An aspartate in a short acidic loop sits at the heart of this site on the anti-sigma factor antagonist from a Leptospiraceae bacterium. The ends of two helices and a second loop complete the surface, and the binder is a 124-residue nanobody (VHH).

Target sequence: MEYTIRDKGIHKIYELVGSLDIYSASKMKKEINAVLDEDDIDSLVLDMSKVTHMDSSGIALIANLQKKMKTAGSKFALLNVTNDIMAVLRLSSLDNFFTIYNSETDLK

Starting nanobody: QVQLQESGGGLVQAGDSLRLSCAASGRTSSTNVMGWFRQAPGKEREFVAGIRWSSGRTHYADFVKGRFTISRDNVKNTVYLQMNSLKPEDTAVYYCAAAKSMVKLTEVGGVQYWGQGTQVTVSS

This is the structural model for those sequences.
Amino acid sequence: MEYTIRDKGIHKIYELVGSLDIYSASKMKKEINAVLDEDDIDSLVLDMSKVTHMDSSGIALIANLQKKMKTAGSKFALLNVTNDIMAVLRLSSLDNFFTIYNSETDLK
Amino acid sequence: QVQLQESGGGLVQAGDSLRLSCAASGRTSSTNVMGWFRQAPGKEREFVAGIRWSSGRTHYADFVKGRFTISRDNVKNTVYLQMNSLKPEDTAVYYCAAAKSMVKLTEVGGVQYWGQGTQVTVSS
């Protein structure tokens, strides 16, 4: 799992590449939490367009980040979720649990 | 070093309004948010409201229910808490707080700088 970071207005967008599994999700959780401790991020967005695989560890990461952001009165969203990843969310009954945008221009 | 000085506390009657001020001196770019906590006798210090210096975007604890409004004045480096429709249960020492992020501000342990506190007492 690799990622790049870009800004659009108040949105900090993490473009994820590869798989969200037990190892990459753990590493990414530590790295993003360190940024959240040092910087004031008002909106966190995960661009999922290049995510090829996600398991329960990936789902747990995303849920944890959403909870942390919402608890601080900040925004959290997923962007460009592919059909394969959406199917993973549906199997876990979480397809309506997250805020999901299909285009960066729809970010609010 | 950031120094925080609260003012505006006092004794008021239920239903009254009160405005707290917090002047910040020595503020740095790493202190991006400010807010208010309160501590009633025998209770733990709890988050009340926070505001981002740059955007002015705010966050409130659920118990506020629209009765309190936080604001800031970037020129005076001052944060305000307008408290309306005060109730006896709002009686507490109110503390100004500063932190790196709103995430850190909502945690007592995440606060970088505290003011000395100002007493607010609401009689029935």
């Amino acid at each position: 799992m690799e990622y790049t970071i870009r800004d659009k207005g108040i949105h900090k967008i993490y473009e994820l590449v590869g798989s969200l599994d037990i190892y990459s999700a753990s590493k990414m959780k530590k790295e993003i939490n360190a940024v959240l401790d040092e910087d004031d991020i008002d909106s966190l967005v995960l661009d999922m367009s290049k995510v090829t695989h996600m398991d329960s560890s990936g789902i747990a990461l995303i849920a944890n980040l959403q909870k942390k952001m919402k608890t601080a009165g900040s925004k959290f969203a997923l962007l460009n979720v592919t059909n394969d990843i959406m199917a993973v969310l549906r199997l876990s009954s979480l397809d309506n649990f997250f805020t999901i945008y299909n285009s960066e221009t729809d970010l609010k | 070093q950031v120094q925080l000085q609260e003012s505006g506390g006092g004794l008021v009657q239920a239903g009254d309004s009160l405005r707290l001020s917090c002047a910040a001196s020595g503020r740095t770019s790493s202190t991006n948010v400010m807010g208010w906590f309160r501590q009633a006798p025998g209770k733990e210090r709890e988050f009340v409201a926070g505001i981002r210096w740059s955007s002015g975007r705010t966050h409130y604890a659920d118990f506020v229910k629209g009765r309190f409004t936080i604001s800031r004045d970037n020129v005076k480096n001052t944060v305000y808490l307008q408290m309306n429709s005060l109730k006896p249960e709002d009686t507490a020492v109110y503390y100004c707080a500063a932190a790196k992020s709103m995430v850190k501000l909502t945690e007592v342990g995440g606060v970088q700088y505290w003011g000395q506190g100002t007493q607010v007492t609401v009689s029935s």

Numbering runs sequentially along each chain and follows no antibody scheme. That aspartate, target D40, is approached by both CDR2 and CDR3 of the binder. Structures and outcomes alike are computed rather than measured, with each effect drawn from comparing predicted interfaces. Every step makes its replacements in the baseline, the best design so far.

## Step 1: R57N

Binder R57, in CDR2, forms a salt bridge with target D42 and a hydrogen bond to the backbone of target G73. The predicted change in binding for R57N is a decrease, so arginine stays. The variant cannot be placed reliably on the target, probably because asparagine lacks both the reach and the charge to pair with D42.

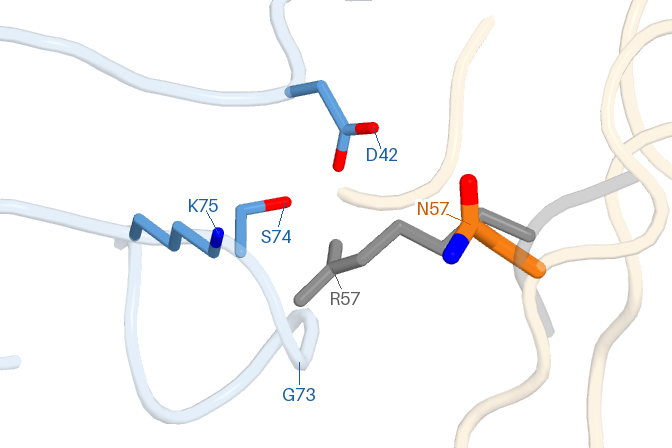
R57N beside target D42, G73, S74 and K75, with the old side chain in gray, the new one in orange and the target's residues in blue. In every panel, a dashed line is a polar contact in that particular model; the description keeps to bonds found in a majority of the models.

## Step 2: K100H

Binder K100, in CDR3, rests against target E38 and pairs with its charge. Introduced into the baseline, K100H produces a large loss in predicted binding and is dropped. No dependable arrangement emerges. Histidine is shorter and mostly neutral, so it likely forfeits the salt bridge.

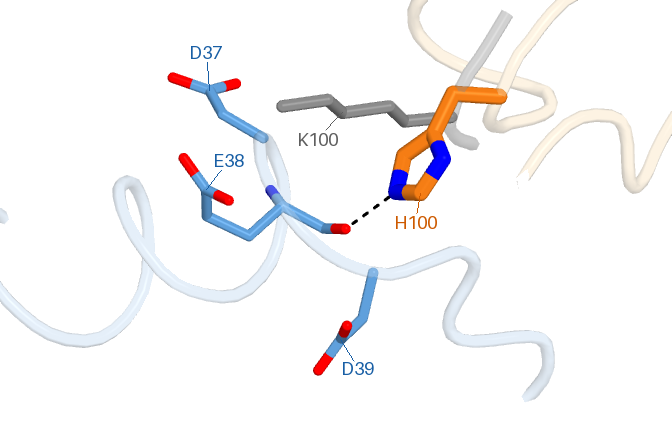
K100H with target D37, E38 and D39.

## Step 3: M102F

Binder M102 touches target A72, while its backbone hydrogen-bonds to target D40. The M102F variant is predicted to engage the target more strongly than the baseline does, and takes its place.

F102 keeps only the backbone bond. Elsewhere, binder T106 settles against target T71 and A72, and binder H59 gains a hydrogen bond to the target G73 backbone. Binder R52 gives up its packing and its bond to target S74. The ring may help indirectly, by changing how the loops sit.

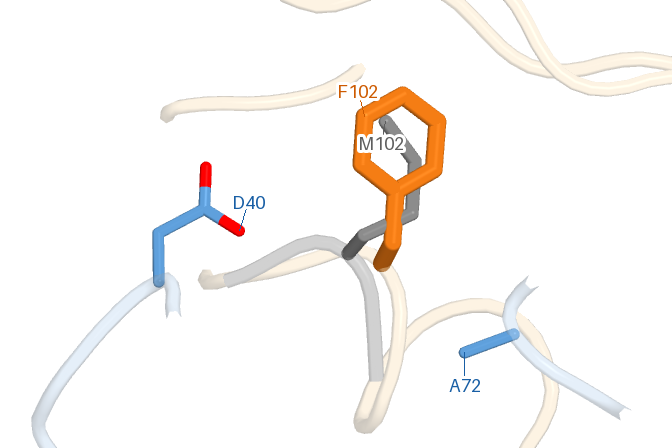
M102F with target D40 and A72.

## Step 4: K104R

In the new baseline, binder K104 lies against target D37 and forms a salt bridge with it. The computed binding outlook for K104R is likely neutral, and lysine stays. Arginine still touches D37 but loses the bridge. A new salt bridge from binder E107 to target K68, and a hydrogen bond from binder S101 to the target L36 backbone, may compensate.

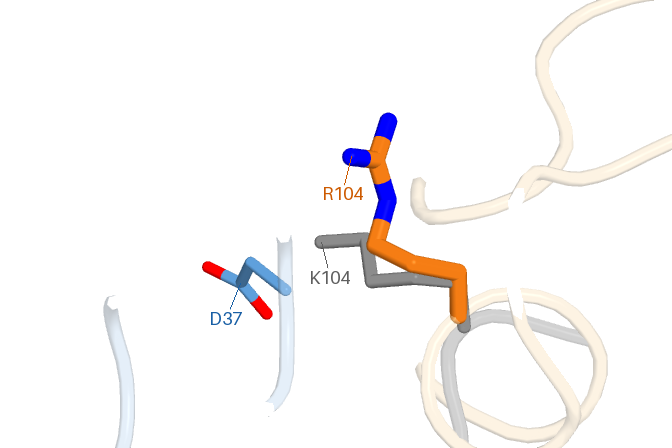
K104R with target D37.

## Step 5: F102Y/V103I

Binder F102 holds target D40 through its backbone, and binder V103 leans on target K68 and A72. The F102Y/V103I replacements sharply reduce predicted affinity and are discarded. The model leaves the complex uncertain. The added hydroxyl or the longer branched side chain could fit poorly, but their effects cannot be separated.

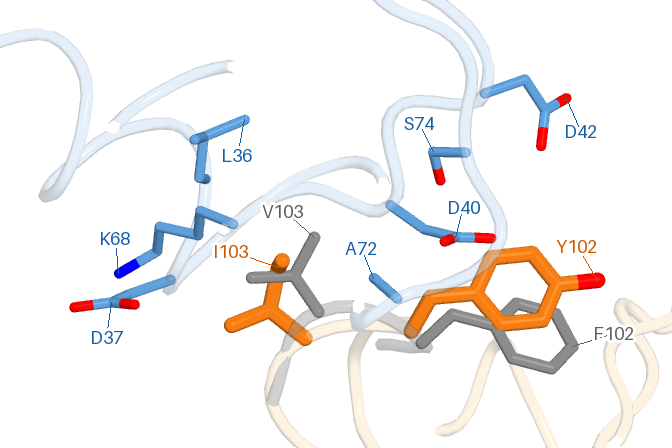
F102Y/V103I with target residues including D40, K68 and A72.

## Step 6: V33A/T106S

Binder V33, in CDR1, only grazes target D40, while binder T106 sits against target T71 and A72. For V33A/T106S, the modelled change in binding is a large decrease, and the baseline stands. No trustworthy contacts can be read. Both replacements trim a branched side chain, which may remove support from the interface or the loops.

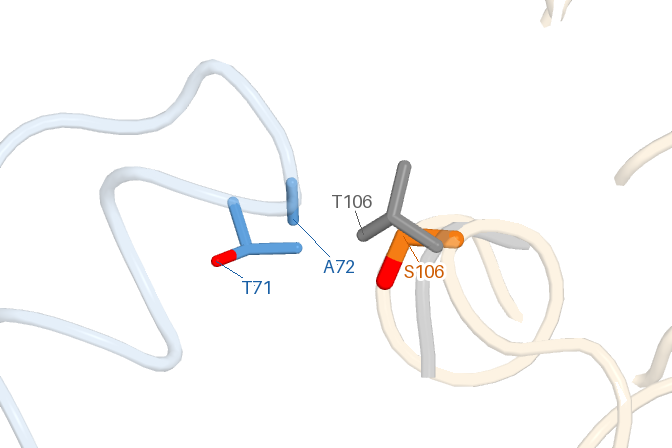
T106S with target T71 and A72.

## Step 7: F102L/K104G

Binder F102 supplies the backbone bond to target D40, and binder K104 the salt bridge to target D37. Made in the baseline, F102L/K104G brings a large loss in computed binding and is not kept. The binder finds no well-defined position. Glycine removes a charge and likely loosens CDR3, although leucine may share the blame.

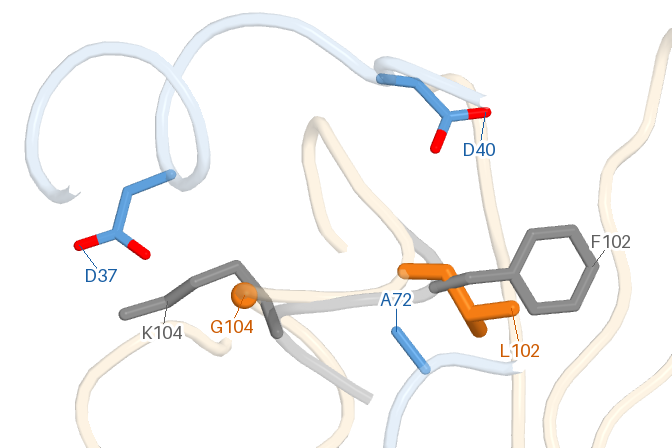
F102L/K104G with target D37, D40 and A72.

## Step 8: V103L/K104G

Binder V103 contacts target K68 and A72, and binder K104 pairs with target D37. The V103L/K104G variant is expected to engage the target far less strongly than the baseline, which remains. Its placement is unresolved. K104G is a plausible common cause here and in step 7, but neither step isolates it.

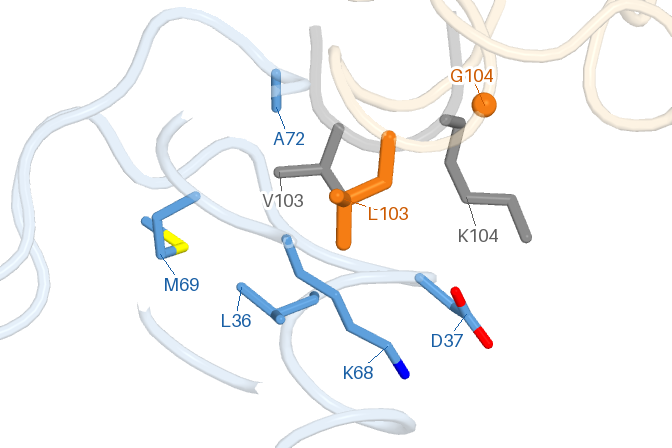
V103L/K104G with target L36, D37, K68, M69 and A72.

## Step 9: T106V

Binder T106 lies against target T71 and A72. The predicted outlook for T106V is little or no change in binding, so the baseline keeps threonine. Valine touches the same residues, and binder E107 no longer sits near the like-charged target D37. The two side chains have nearly the same shape, which suggests that the hydroxyl is dispensable.

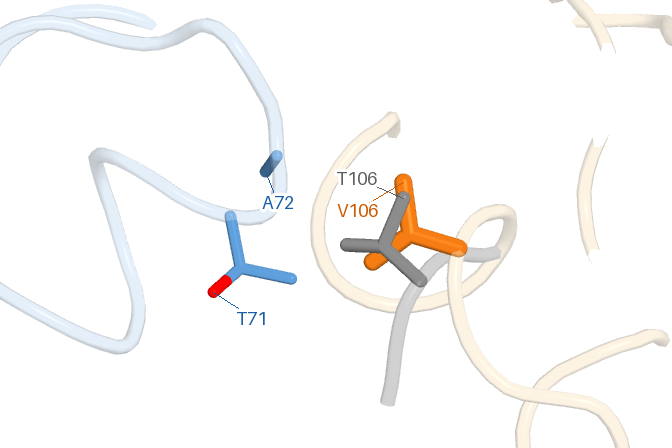
T106V with target T71 and A72.

## Step 10: V33K/R57Y

Binder V33 brushes target D40, and binder R57 engages target D42 and the G73 backbone. V33K/R57Y greatly reduces modelled affinity and is set aside. No convincing complex forms. Tyrosine cannot supply the salt bridge and lysine may be too long for position 33, so either could be responsible.

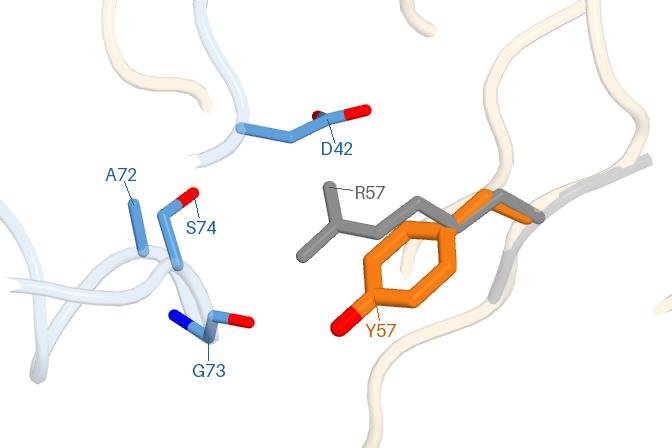
R57Y, laid onto the earlier design's pose, with target D42, A72, G73 and S74.

## Step 11: R57H

Binder R57 reaches both the carboxylate of target D42 and the backbone of target G73. With R57H, predicted binding decreases steeply, and arginine is retained. The binder's orientation becomes uncertain. As with asparagine, a shorter side chain without a dependable positive charge probably cannot serve these partners.

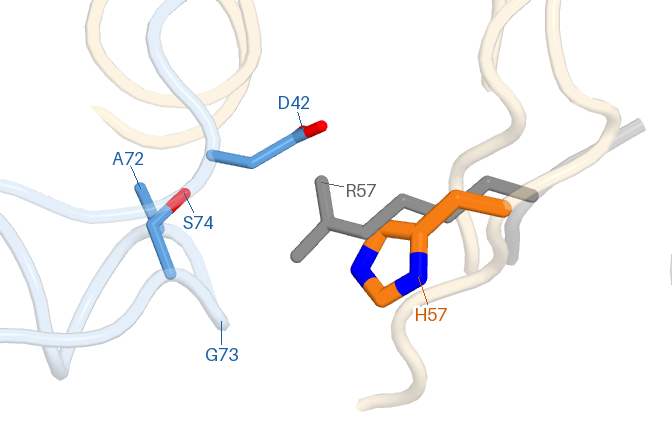
R57H with target D42, A72, G73 and S74.

## Step 12: K104H

Binder K104 makes close, charge-paired contact with target D37. Placed in the baseline, K104H produces a large loss in expected binding and is dropped. The prediction offers no reliable interface. Since arginine is tolerated here and histidine is not, the position appears to need a long, positive side chain near the acidic helix end.

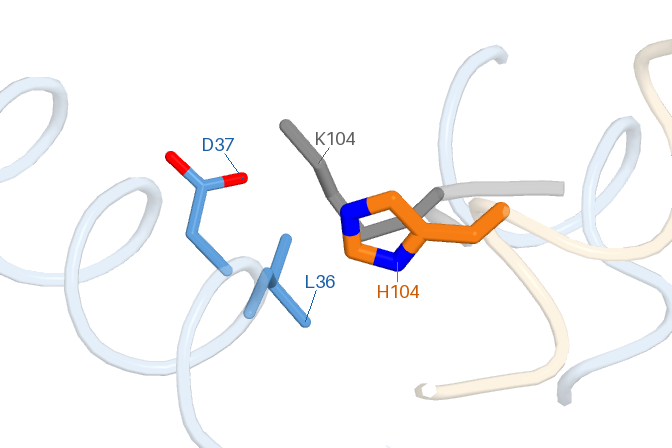
K104H with target L36 and D37.

## Step 13: H59V/T106L

Binder H59 hydrogen-bonds to the target backbone at T71 and G73 and rests on A72 and G73. Binder T106 touches target T71 and A72. The H59V/T106L variant is modelled as engaging the target far more weakly, so the baseline holds. It has no clear binding mode. Valine's side chain cannot make hydrogen bonds and leucine may crowd the helix end, but neither replacement is tested alone.

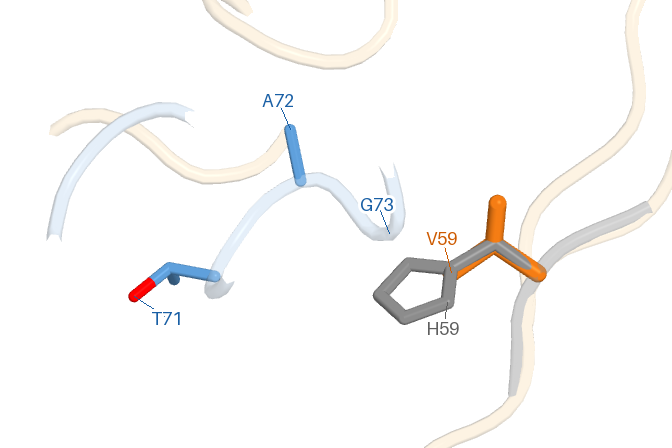
H59V, laid onto the earlier design's pose, with target T71, A72 and G73.

## Step 14: F102T

Binder F102 meets target D40 through a backbone hydrogen bond. The computed binding outlook for F102T is strongly negative, and phenylalanine stays. The variant does not dock convincingly, and the old contact does not explain why, since threonine has the same backbone groups. A small, β-branched residue may support the loop's shape less well than methionine or phenylalanine.

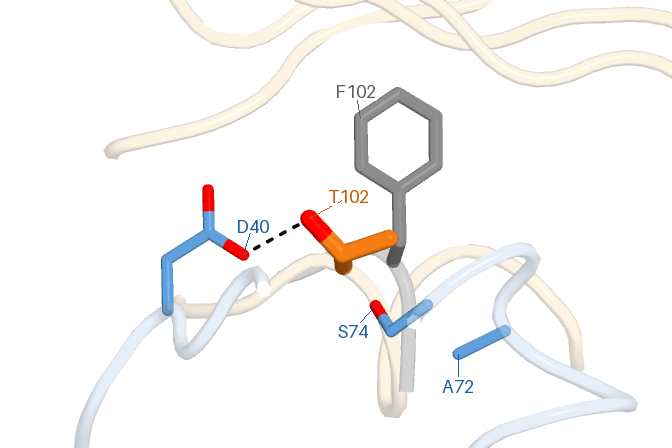
F102T with target D40, A72 and S74.

## Step 15: V103F/T106V

Binder V103 touches target K68 and A72, and binder T106 touches target T71 and A72. V103F/T106V enhances predicted affinity, and both replacements enter the baseline.

F103 spreads across target L36, D40, I41, K68, M69 and A72, spanning both helices, while V106 contacts only target T71. Binder R52 and F102 also close in on target D40. Because T106V alone is neutral in step 9, the gain probably comes from the ring filling a largely hydrophobic hollow that valine only borders.

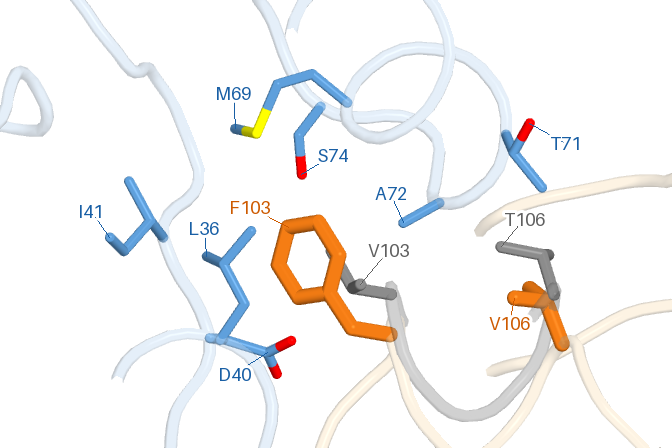
V103F/T106V with target residues including L36, I41, M69, T71 and A72.

## Step 16: V106N

Binder V106 rests on target T71. The predicted effect of V106N is a large decrease in binding, so valine remains. Asparagine still touches T71, but binder R57 loses its packing against target D42, and binder H59 its bond to the target G73 backbone. Without the compact, β-branched shape shared by threonine and valine, this position may disturb the seating of CDR2.

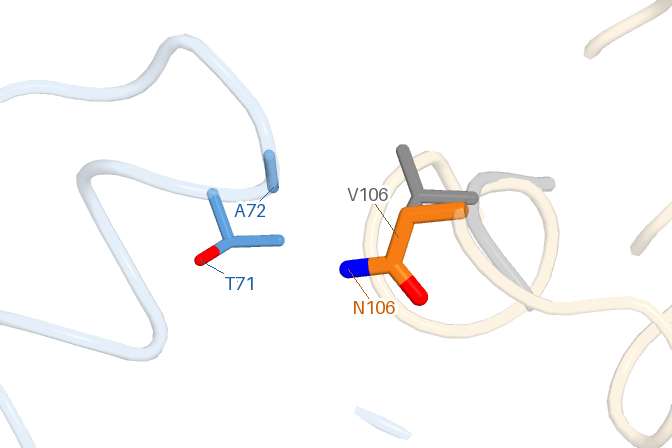
V106N with target T71 and A72.

## Step 17: R52H

Binder R52 lies against target D40 and forms salt bridges with it and target D42. Introduced into the baseline, R52H produces a loss in modelled binding and is not carried forward. Histidine scarcely reaches D40. Binder R57 picks up a salt bridge to D40 but loses a bond to the target A72 backbone, so it seems to compensate only partly.

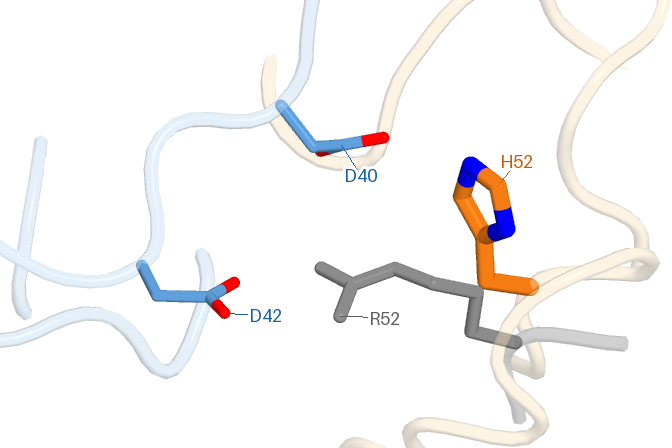
R52H with target D40 and D42.

## Step 18: S55D

Binder S55, in CDR2, has no consistent contact with the target. The S55D variant is predicted to engage the target more strongly and becomes the baseline. The contacts do not explain this, since D55 sits near the like-charged target D42 and binder R52 loses its packing on target D40. An effect on the shape of CDR2 is possible but speculative.

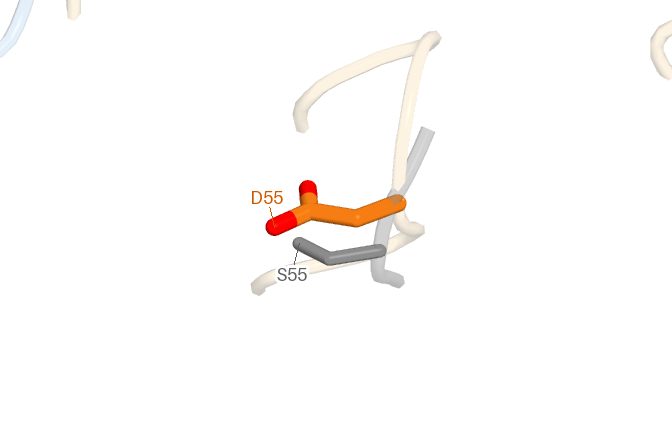
S55D, with no target residue near enough to be drawn.

## Step 19: K104R

Binder K104 still touches target D37 and forms a salt bridge with it. The predicted binding outlook for K104R is again likely neutral, and lysine stays. Arginine keeps the contact without the bridge, suggesting that length and positive charge matter more than an exact pairing.

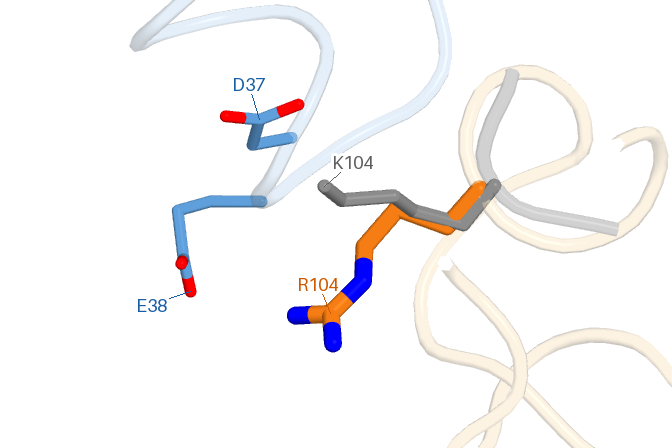
K104R with target D37 and E38.

## What the target wants

The best design carries S55D/M102F/V103F/T106V. It is predicted to bind far better than the starting nanobody, with a confidently modelled interface.

Final sequence: QVQLQESGGGLVQAGDSLRLSCAASGRTSSTNVMGWFRQAPGKEREFVAGIRWSDGRTHYADFVKGRFTISRDNVKNTVYLQMNSLKPEDTAVYYCAAAKSFFKLVEVGGVQYWGQGTQVTVSS

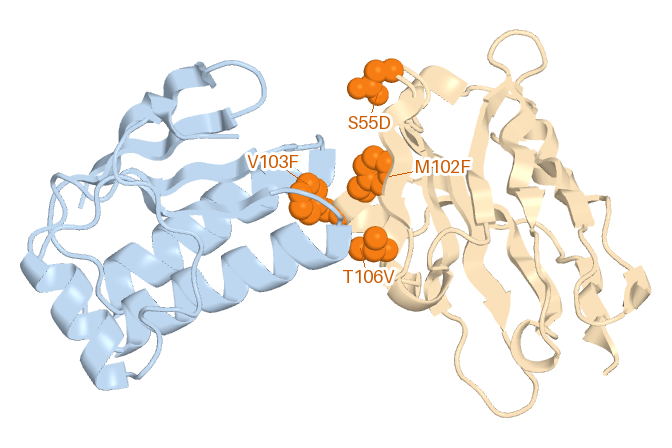
The whole final complex, with the target in pale blue, the binder in pale orange and the side chains that differ from the start as orange spheres.

The predictions favor long, positive side chains facing the target's acidic stretch. Binder R52 pairs with target D40 and D42, binder R57 with target D42, binder K100 with target E38, and binder K104 with target D37. Arginine serves about as well as lysine at 104.

They also favor phenylalanine at binder positions 102 and 103, the first beside target D40 and the second between the helices. Around target T71 to G73, the preferred designs keep binder H59 for backbone hydrogen bonds and a small β-branched residue, valine or threonine, at 106. Aspartate is favored at binder position 55 for reasons that remain unclear.

The replacements to avoid, by these predictions, are histidine at any of the four positive positions, asparagine at 57 or 106, and threonine at 102. Designs that alter binder V33 or H59, or carry F102Y, F102L, V103I, V103L, K104G, T106S or T106L, also fare poorly, but those replacements appear only in pairs, so their individual costs are unknown.